A helical minibinder for a peroxiredoxin, mutation by mutation

The target was a thioredoxin-dependent peroxiredoxin from Gammaproteobacteria, in a sequence that may be one domain of the protein. Enzymes of this family reduce peroxides with a reactive cysteine. Structures and binding effects alike were computed, not measured, and would need confirming by experiment.

Target sequence: MLTINQSAPNFSLYDAHDILHKLDDYKGHWLVIYFYPKDNTPGCTKEACALRDNSAKFEDLNTRIIGISTDNSKSHLNFSQNQNLNFTLLADPKGEVSKAYEALFKLGPVKFSKRHSFIIDPTGKIAKIYRSVSPSTHSQELIDDLQQLQAEFNRQ

Starting binder sequence: MSEEERRLFRRKEREIIELARELGLSEEDVEEARRYMEVLIEFFPADMTLDIFEIILETLREERRRRQ

A model of the two together, with the target as the first chain:
């Protein structure tokens, strides 16, 4: 069971352009990991667009955003282009990273990433876990929580 | 399930059934997908219903291709 202040599970996943990303590449920044079931579906599109629309606020908060699903890199490229997304999508086709983050659903041949989110602090530790995400309100929820978490982090 | 959620589900279900037809899936495949949905709907928010239905349909298409 993942807990607050635990080191985040590592990942080594390819983005839409087949460039490799690792958790360590994001240290020094706050990181939002957004797991989602599938590219180009209505609910996932709504959430991704809300994150895109708030990109200036996340940038002001020294925060990087990555989306992870079990779709392949080609699907991610199409999704990113179709919706003009401005954050990185990572492919987890085997579901191994989704499983390590406790965000994998599997029933027989059916598998996909659950709509869970994580905030990771600049040292690579889990700062917040969201297991019940509403697409219409989650980007504002993330912004509010990041501000509080950063104030606490910076007082140390 | 609320009346609003039921109404939205029915409208979007028709759209997904049309997608299944375009993918070349049979009515039997659609019924199998509905059986998966009956199990899964209890585990996920209603706003994910169409996302999950589409995932199931594409999975069944891939399973059919592998068996041929």
């Amino acid at each position: 069971m993942l807990t607050i202040n635990q080191s985040a599970p590592n990942f080594s996943l390819y983005d839409a352009h087949d460039i490799l990303h690792k958790l360590d590449d994001y240290k020094g920044h706050w990181l939002v990991i957004y797991f989602y079931p599938k590219d180009n579906t209505p609910g996932c599109t709504k959430e991704a667009c809300a994150l895109r629309d708030n990109s200036a606020k996340f940038e002001d908060l020294n925060t990087r955003i990555i989306g992870i699903s079990t779709d392949n890199s080609k699907s991610h490229l199409n999704f990113s282009q179709n919706q003009n997304l401005n954050f990185t999508l990572l492919a987890d086709p085997k579901g191994e990273v989704s499983k390590a983050y406790e965000a994998l659903f599997k029933l027989g041949p059916v598998k996909f990433s659950k709509r869970h989110s994580f905030i990771i602090d600049p040292t690579g530790k889990i700062a917040k876990i969201y297991r019940s995400v509403s697409p219409s309100t989650h980007s504002q929820e993330l912004i509010d929580d990041l501000q509080q978490l950063q104030a606490e982090f910076n007082r140390q | 399930m609320s009346e609003e959620e039921r109404r939205l589900f029915r409208r979007k279900e028709r759209e997904i059934i049309e997608l299944a037809r375009e993918l070349g899936l049979s009515e039997e495949d659609v019924e199998e997908a509905r059986r998966y949905m009956e199990v899964l709907i209890e585990f996920f928010p209603a706003d994910m219903t169409l996302d999950i239905f589409e995932i199931i349909l594409e999975t069944l298409r891939e399973e059919r291709r592998r068996r041929q």

The starting binder sat with its helix 2, its helix 3 and the loop between them against the target. Part of the target surface was greasy. There, binder Y36 lay on target L107 and V110, L40 on F105, and F44 on F105 and F112. From helix 3, I52 met F112, I55 met P37, K38 and F112, I56 met V110, and T59 met P109 and V110. The rest was more polar. Binder D51 hydrogen bonded to target T41 and to the backbone of G43, and formed a salt bridge with R115. D47 also paired with R115, and E58 paired with K38. M48 rested on P37 and R115, and E63 on P109. This design was the first baseline.

1. The first mutant was F44N+D47N+E54P. In the baseline, loop residue F44 covered target F105 and F112, D47 on helix 3 held a salt bridge with R115, and E54, also on helix 3, only grazed T41. Honestly, the F44N+D47N+E54P mutant looks like a wash in the predictions, so the baseline stayed. N44 made only a slight contact with R131, N47 held on to R115 by packing and a hydrogen bond to its backbone, and P54 touched nothing steadily. M48 lost P37 and R115, but Y36 gained a hydrogen bond to the backbone of L107, L40 gained F112 and I52 gained P37. These gains may have offset the losses.

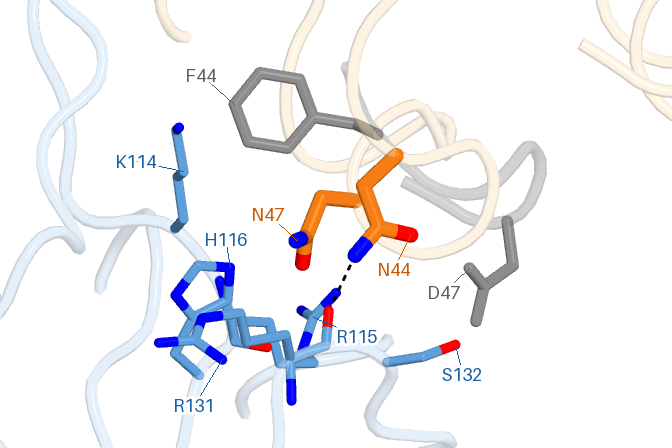
F44N and D47N are shown near target K114, R115, H116, R131 and S132, with the old side chains gray, the new ones orange, the target's residues blue, and the old binder laid onto the new pose. These views use one predicted model apiece and draw its polar contacts as dashes; the text counts only contacts that most of the models share.

2. Next came Y36R+E54P+E58R. Y36 on helix 2 packed against target L107 and V110, E54 grazed T41, and E58 on helix 3 formed a salt bridge with K38. The log line, as a prediction: mut=Y36R+E54P+E58R vs ref=the baseline -> worse. The baseline was kept. The model could not place this mutant with confidence, so there were no new contacts to read. A likely reason is charge: R58 would put a positive group near the positive K38. The three mutations came together, though, and none can be blamed alone.

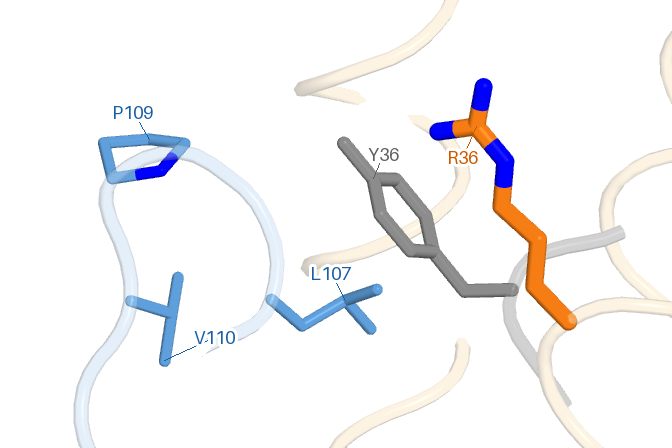
Y36R is shown with target L107, P109 and V110.

3. The V30I+M48D mutant paired a helix 2 residue that had no steady contact, V30, with M48 on helix 3, which packed against target P37 and R115. Record for V30I+M48D. Predicted outcome: no change in affinity. The baseline stood. I30 still touched nothing steadily. D48 formed a salt bridge with R115, while neighboring D47 lost its own. One acid had apparently taken over from another at the same arginine, which would fit a tie.

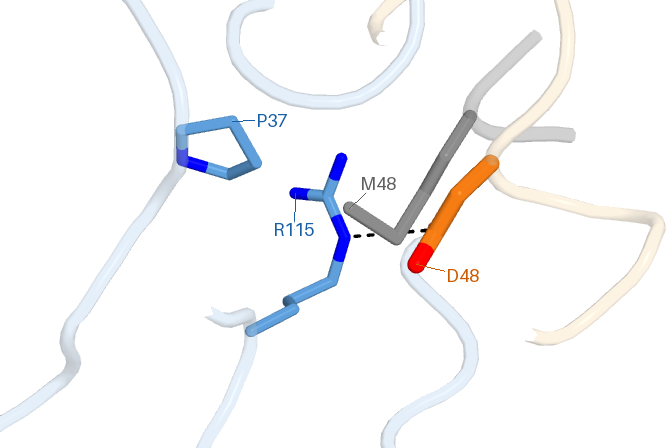
M48D is shown with target P37 and R115.

4. F44H+D51E+E58R changed three contact residues. F44 packed on target F105 and F112, D51 on helix 3 bonded to T41, the G43 backbone and R115, and E58 paired with K38. Honestly, the F44H+D51E+E58R mutant looks like a step backward, at least as predicted, and it was not carried forward. No trustworthy placement came out of the model. R58 again swapped a favorable charge near K38 for a like one, which probably hurt, but H44 and E51 were changed at the same time.

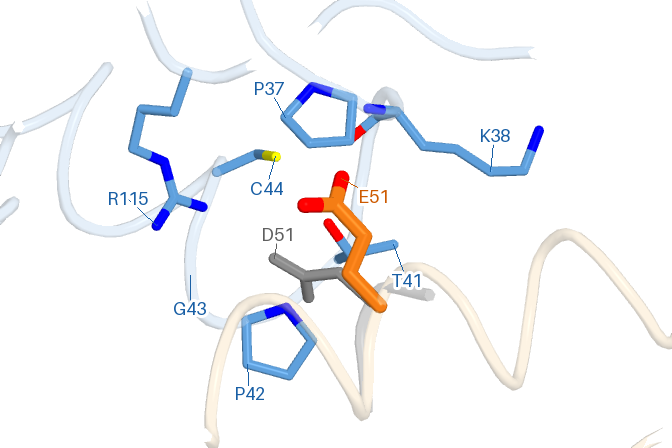
D51E is shown with target P37, K38, T41, P42, G43, C44 and R115, the mutant laid onto the earlier design's pose.

5. E58V+E63L replaced two acids on helix 3 with greasy side chains. E58 held the salt bridge with target K38, and E63 packed on P109. The log line, again a prediction: mut=E58V+E63L vs ref=the baseline -> worse. The baseline did not move. The mutant's pose was too uncertain to interpret. Valine has no charge to offer K38, a plausible cause of the loss, though L63 may have contributed.

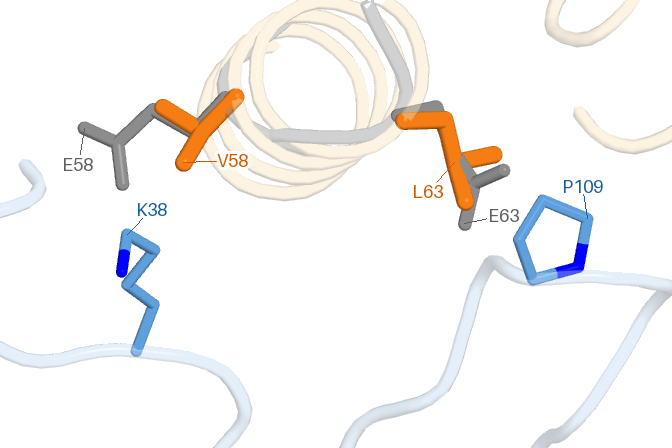
E58V and E63L are shown with target K38 and P109, the mutant laid onto the earlier design's pose.

6. D51H was a single mutation. D51 packed on target T41, hydrogen bonded to it and to the backbone of G43, and formed a salt bridge with R115. Record for D51H. Predicted outcome: loss of affinity. The baseline remained. No pose was reliable enough to show what H51 did. With nothing else altered, the predicted loss belongs to this mutation, and it probably reflects histidine's lack of a dependable negative charge for R115.

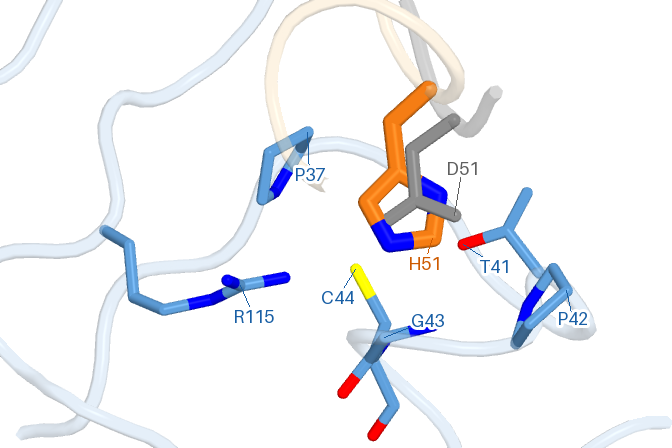
D51H is shown with target P37, T41, P42, G43, C44 and R115, the mutant laid onto the earlier design's pose.

7. A20Y+Y36F+M48Q touched all three helices. A20 on helix 1 had no steady contact, Y36 packed on target L107 and V110, and M48 packed on P37 and R115. Honestly, the A20Y+Y36F+M48Q mutant looks like a large improvement in the predictions, and it became the new baseline. The binder shifted on the target. Y20 packed on L107 and hydrogen bonded to its backbone, F36 moved onto F105 and F112, and Q48 met R115 and P135. L25 reached L107 and G108, and D29 reached L107, while L40 lost F105 and F44 lost both F105 and F112. A new aromatic residue on helix 1 probably extended the greasy contact, but the credit is shared among three mutations.

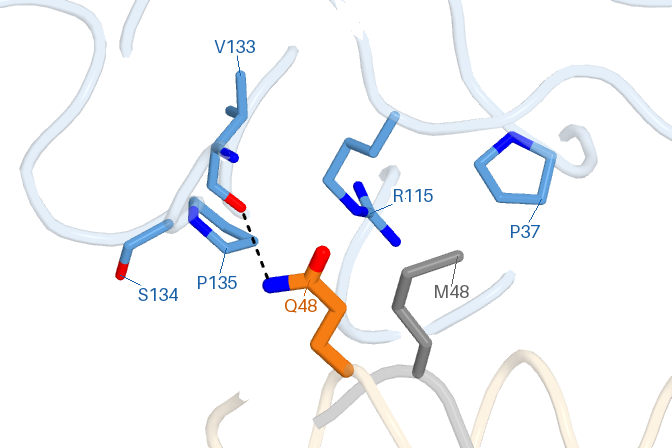
M48Q is shown with target P37, R115, V133, S134 and P135.

8. A33R+Q48F+L60Y followed. A33 on helix 2 grazed target L107, Q48 packed on R115 and P135, and L60 on helix 3 packed on P109 and V110. The predicted log line: mut=A33R+Q48F+L60Y vs ref=the baseline -> far worse. The baseline was retained. R33 made only faint contacts with L107, G108 and P109, F48 kept R115 but lost P135, and Y60 kept both its partners. The binder shifted again. F36 gained L107, and D47 gained a salt bridge with R115 and contact with P135, but Y20 and L25 both came away from L107. Losing that greasy contact may explain the drop; which mutation caused it is unclear.

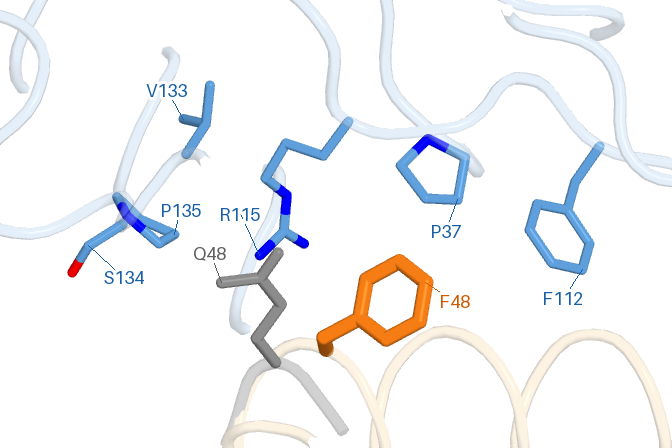
Q48F is shown with target P37, F112, R115, V133, S134 and P135.

9. D51E now stood alone. D51 still had its full set of contacts: packing and a hydrogen bond with target T41, a hydrogen bond to the backbone of G43, and the salt bridge with R115. Record for D51E. Predicted outcome: gain of affinity. It became the new baseline. E51 reproduced every one of those contacts, while L25 let go of L107 and G108, and Q48 stopped packing on R115. The longer acid clearly suited the spot, but the contacts do not explain why it was better.

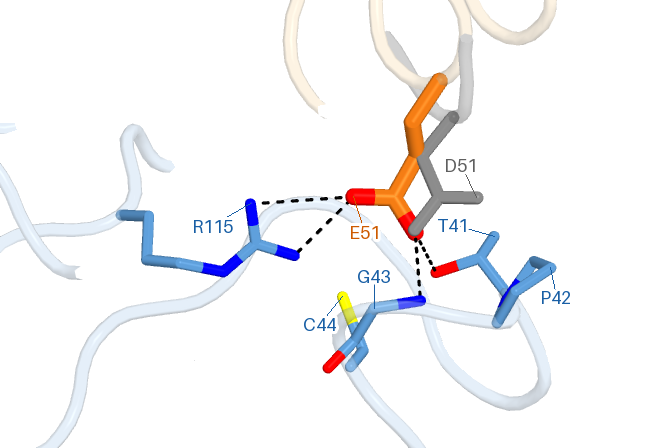
D51E is shown with target T41, P42, G43, C44 and R115.

10. Q48L+L60Y came next. In this baseline Q48 hydrogen bonded to the backbone of target V133, and L60 packed on P109 and V110. Honestly, the Q48L+L60Y mutant looks like a big step backward by prediction, and the baseline held. Its pose could not be trusted. Leucine's side chain cannot hydrogen bond, so the link to V133 would be lost, but Y60 may matter just as much.

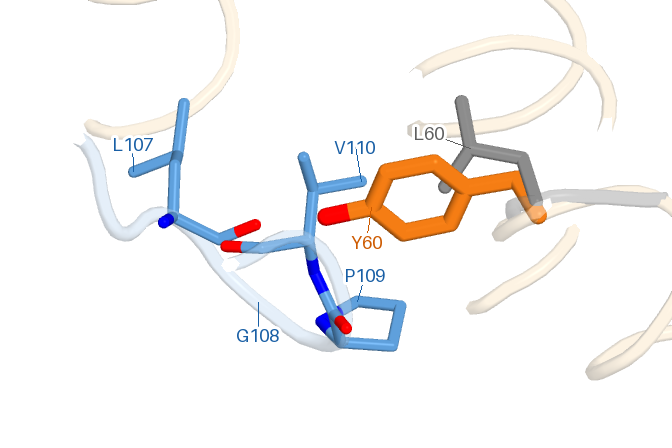
L60Y is shown with target L107, G108, P109 and V110, the mutant laid onto the earlier design's pose.

11. F44L+I55M altered a loop residue that no longer had a steady contact, F44, and a helix 3 residue, I55, that packed on target K38 and T41. The log line, predicted: mut=F44L+I55M vs ref=the baseline -> far worse. The baseline was unchanged. L44 still touched nothing steadily. M55 packed on P37, K38 and F112, and L25 regained L107. The contacts look no poorer than before, so they do not account for the loss.

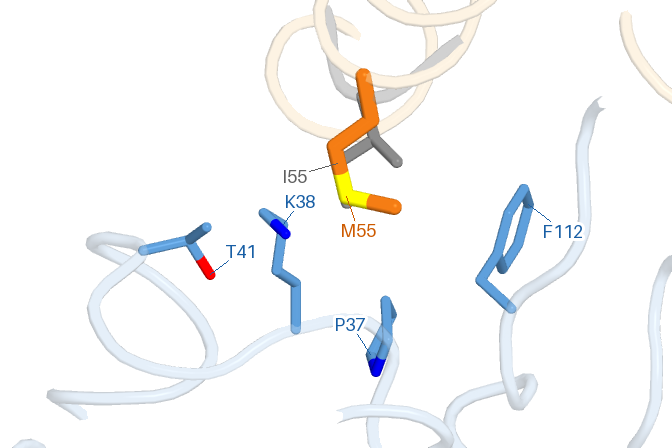
I55M is shown with target P37, K38, T41 and F112.

12. D29W+I52W+L60M changed D29 on helix 2, which packed on target L107, and two helix 3 residues: I52, on P37 and F112, and L60, on P109 and V110. Record for D29W+I52W+L60M. Predicted outcome: a large loss of affinity. The baseline stayed in place. The model gave no settled pose. Two much bulkier side chains may have crowded the interface, although M60 cannot be ruled out.

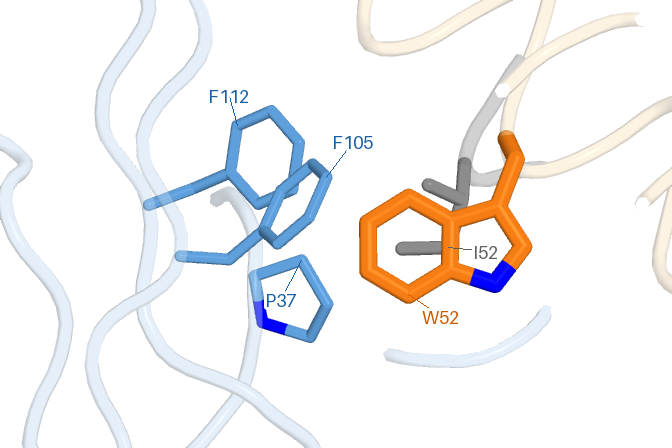
I52W is shown with target P37, F105 and F112.

13. L25F+A33P worked at the edge of the contact. Loop residue L25 grazed target G108, and A33 grazed L107. Honestly, the L25F+A33P mutant looks like a wash, as predicted, so the baseline carried on. F25 packed on L107 and G108, P33 packed on F105 and L107, F36 added K114 and F44 added S132, while D29 lost L107. The extra greasy contact apparently brought no net benefit.

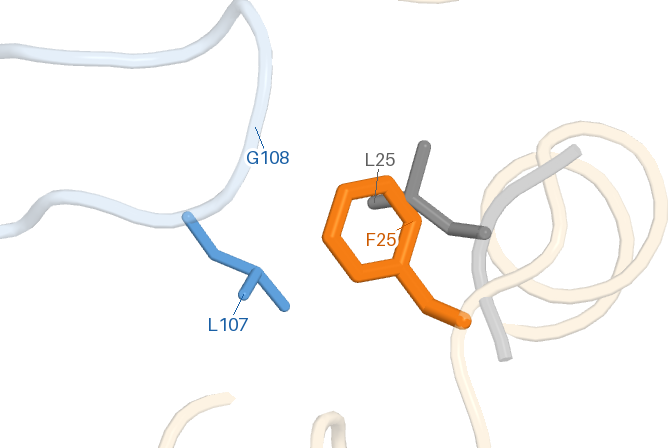
L25F is shown with target L107 and G108.

14. L23F+T59Q followed. L23 on helix 1 grazed target P109, and T59 on helix 3 packed on P109 and V110. The predicted log line: mut=L23F+T59Q vs ref=the baseline -> better. This mutant became the new baseline. F23 packed fully on P109. Q59 kept V110 and added a hydrogen bond to the backbone of K111. Y20 gained V110, L25 gained G108 and I55 gained P37, while Q48 lost its hydrogen bond to V133. A larger aromatic and a longer polar side chain each plausibly helped, but they were not tested apart.

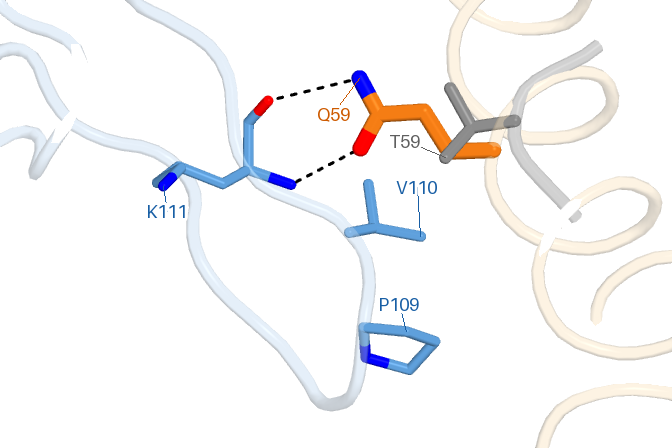
T59Q is shown with target P109, V110 and K111.

15. E18D+D29T+V39G included two residues without steady contacts, E18 on helix 1 and V39 on helix 2, plus D29, which packed on target L107. Record for E18D+D29T+V39G. Predicted outcome: no change in affinity. The baseline was kept. T29 still packed on L107, E32 joined it there, and L25 lost G108. D18 and G39 remained without steady contacts. Contact with L107 evidently did not depend on the charge of D29.

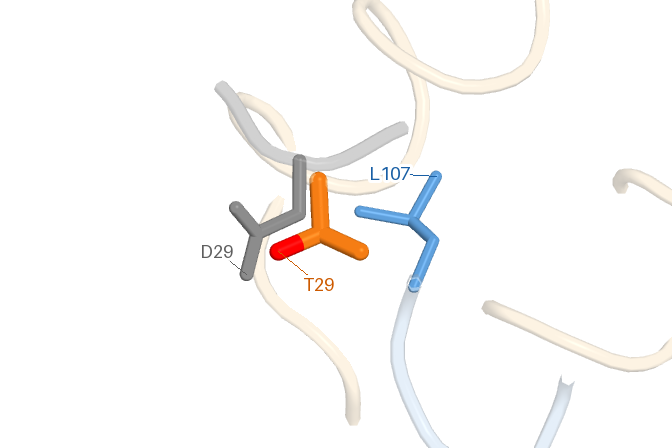
D29T is shown with target L107.

16. D29T+V39G+L50E kept two of those mutations and added L50E on helix 3. D29 packed on target L107, while V39 and L50 had no steady contact. Honestly, the D29T+V39G+L50E mutant looks like a wash in the predictions too, and the baseline stood. T29 held L107, E32 again added contact there, and neither G39 nor E50 met the target steadily. With the contacts so little changed, a tie is unsurprising.

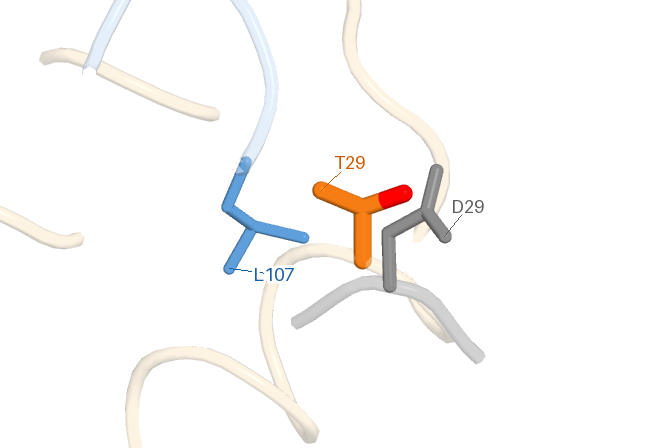
D29T is shown with target L107.

The best design overall was therefore the L23F+T59Q mutant, which also carried A20Y, Y36F, M48Q and D51E. It was predicted to bind far better than the starting design.

Final binder sequence: MSEEERRLFRRKEREIIELYREFGLSEEDVEEARRFMEVLIEFFPADQTLEIFEIILEQLREERRRRQ

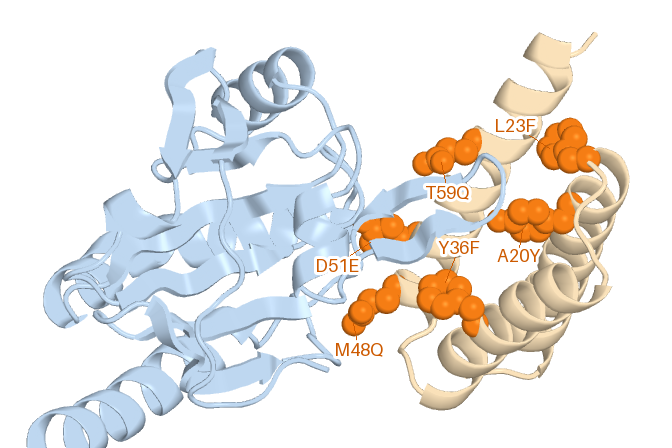
The whole final complex is shown with the target pale blue, the binder pale orange, and the side chains that differ from the start as orange spheres.

What this target wants from a binder

The clearest lesson sits at binder position 51. The predictions favor an acid there, facing target T41, G43 and R115. Glutamate beat aspartate when tested alone, and histidine alone lost.

Around target F105, L107, P109, V110 and F112, the predictions favor greasy side chains, with aromatics at binder positions 20, 23 and 36. Those aromatics arrived alongside other mutations, so their separate shares are unknown. Isoleucine at 52 and 55 and leucine at 60 are best left alone: every mutant that changed one of them was predicted far worse, though never with that change in isolation.

Polar reach helps at the edges. Glutamine at 59 can pack on V110 and bond to the backbone of K111. Glutamine at 48 came in with a large predicted gain, while phenylalanine and leucine there appeared only in mutants predicted far worse, both times beside L60Y.

Avoid placing positive charge near K38. Both mutants with E58R were predicted worse, as was the one with E58V, but all had companions, and the final interface no longer shows the E58 salt bridge. Positions 18, 29, 39 and 50 tolerated the modest changes tried, making them poor places to look for gains, though tryptophan at 29 appeared in a mutant predicted far worse.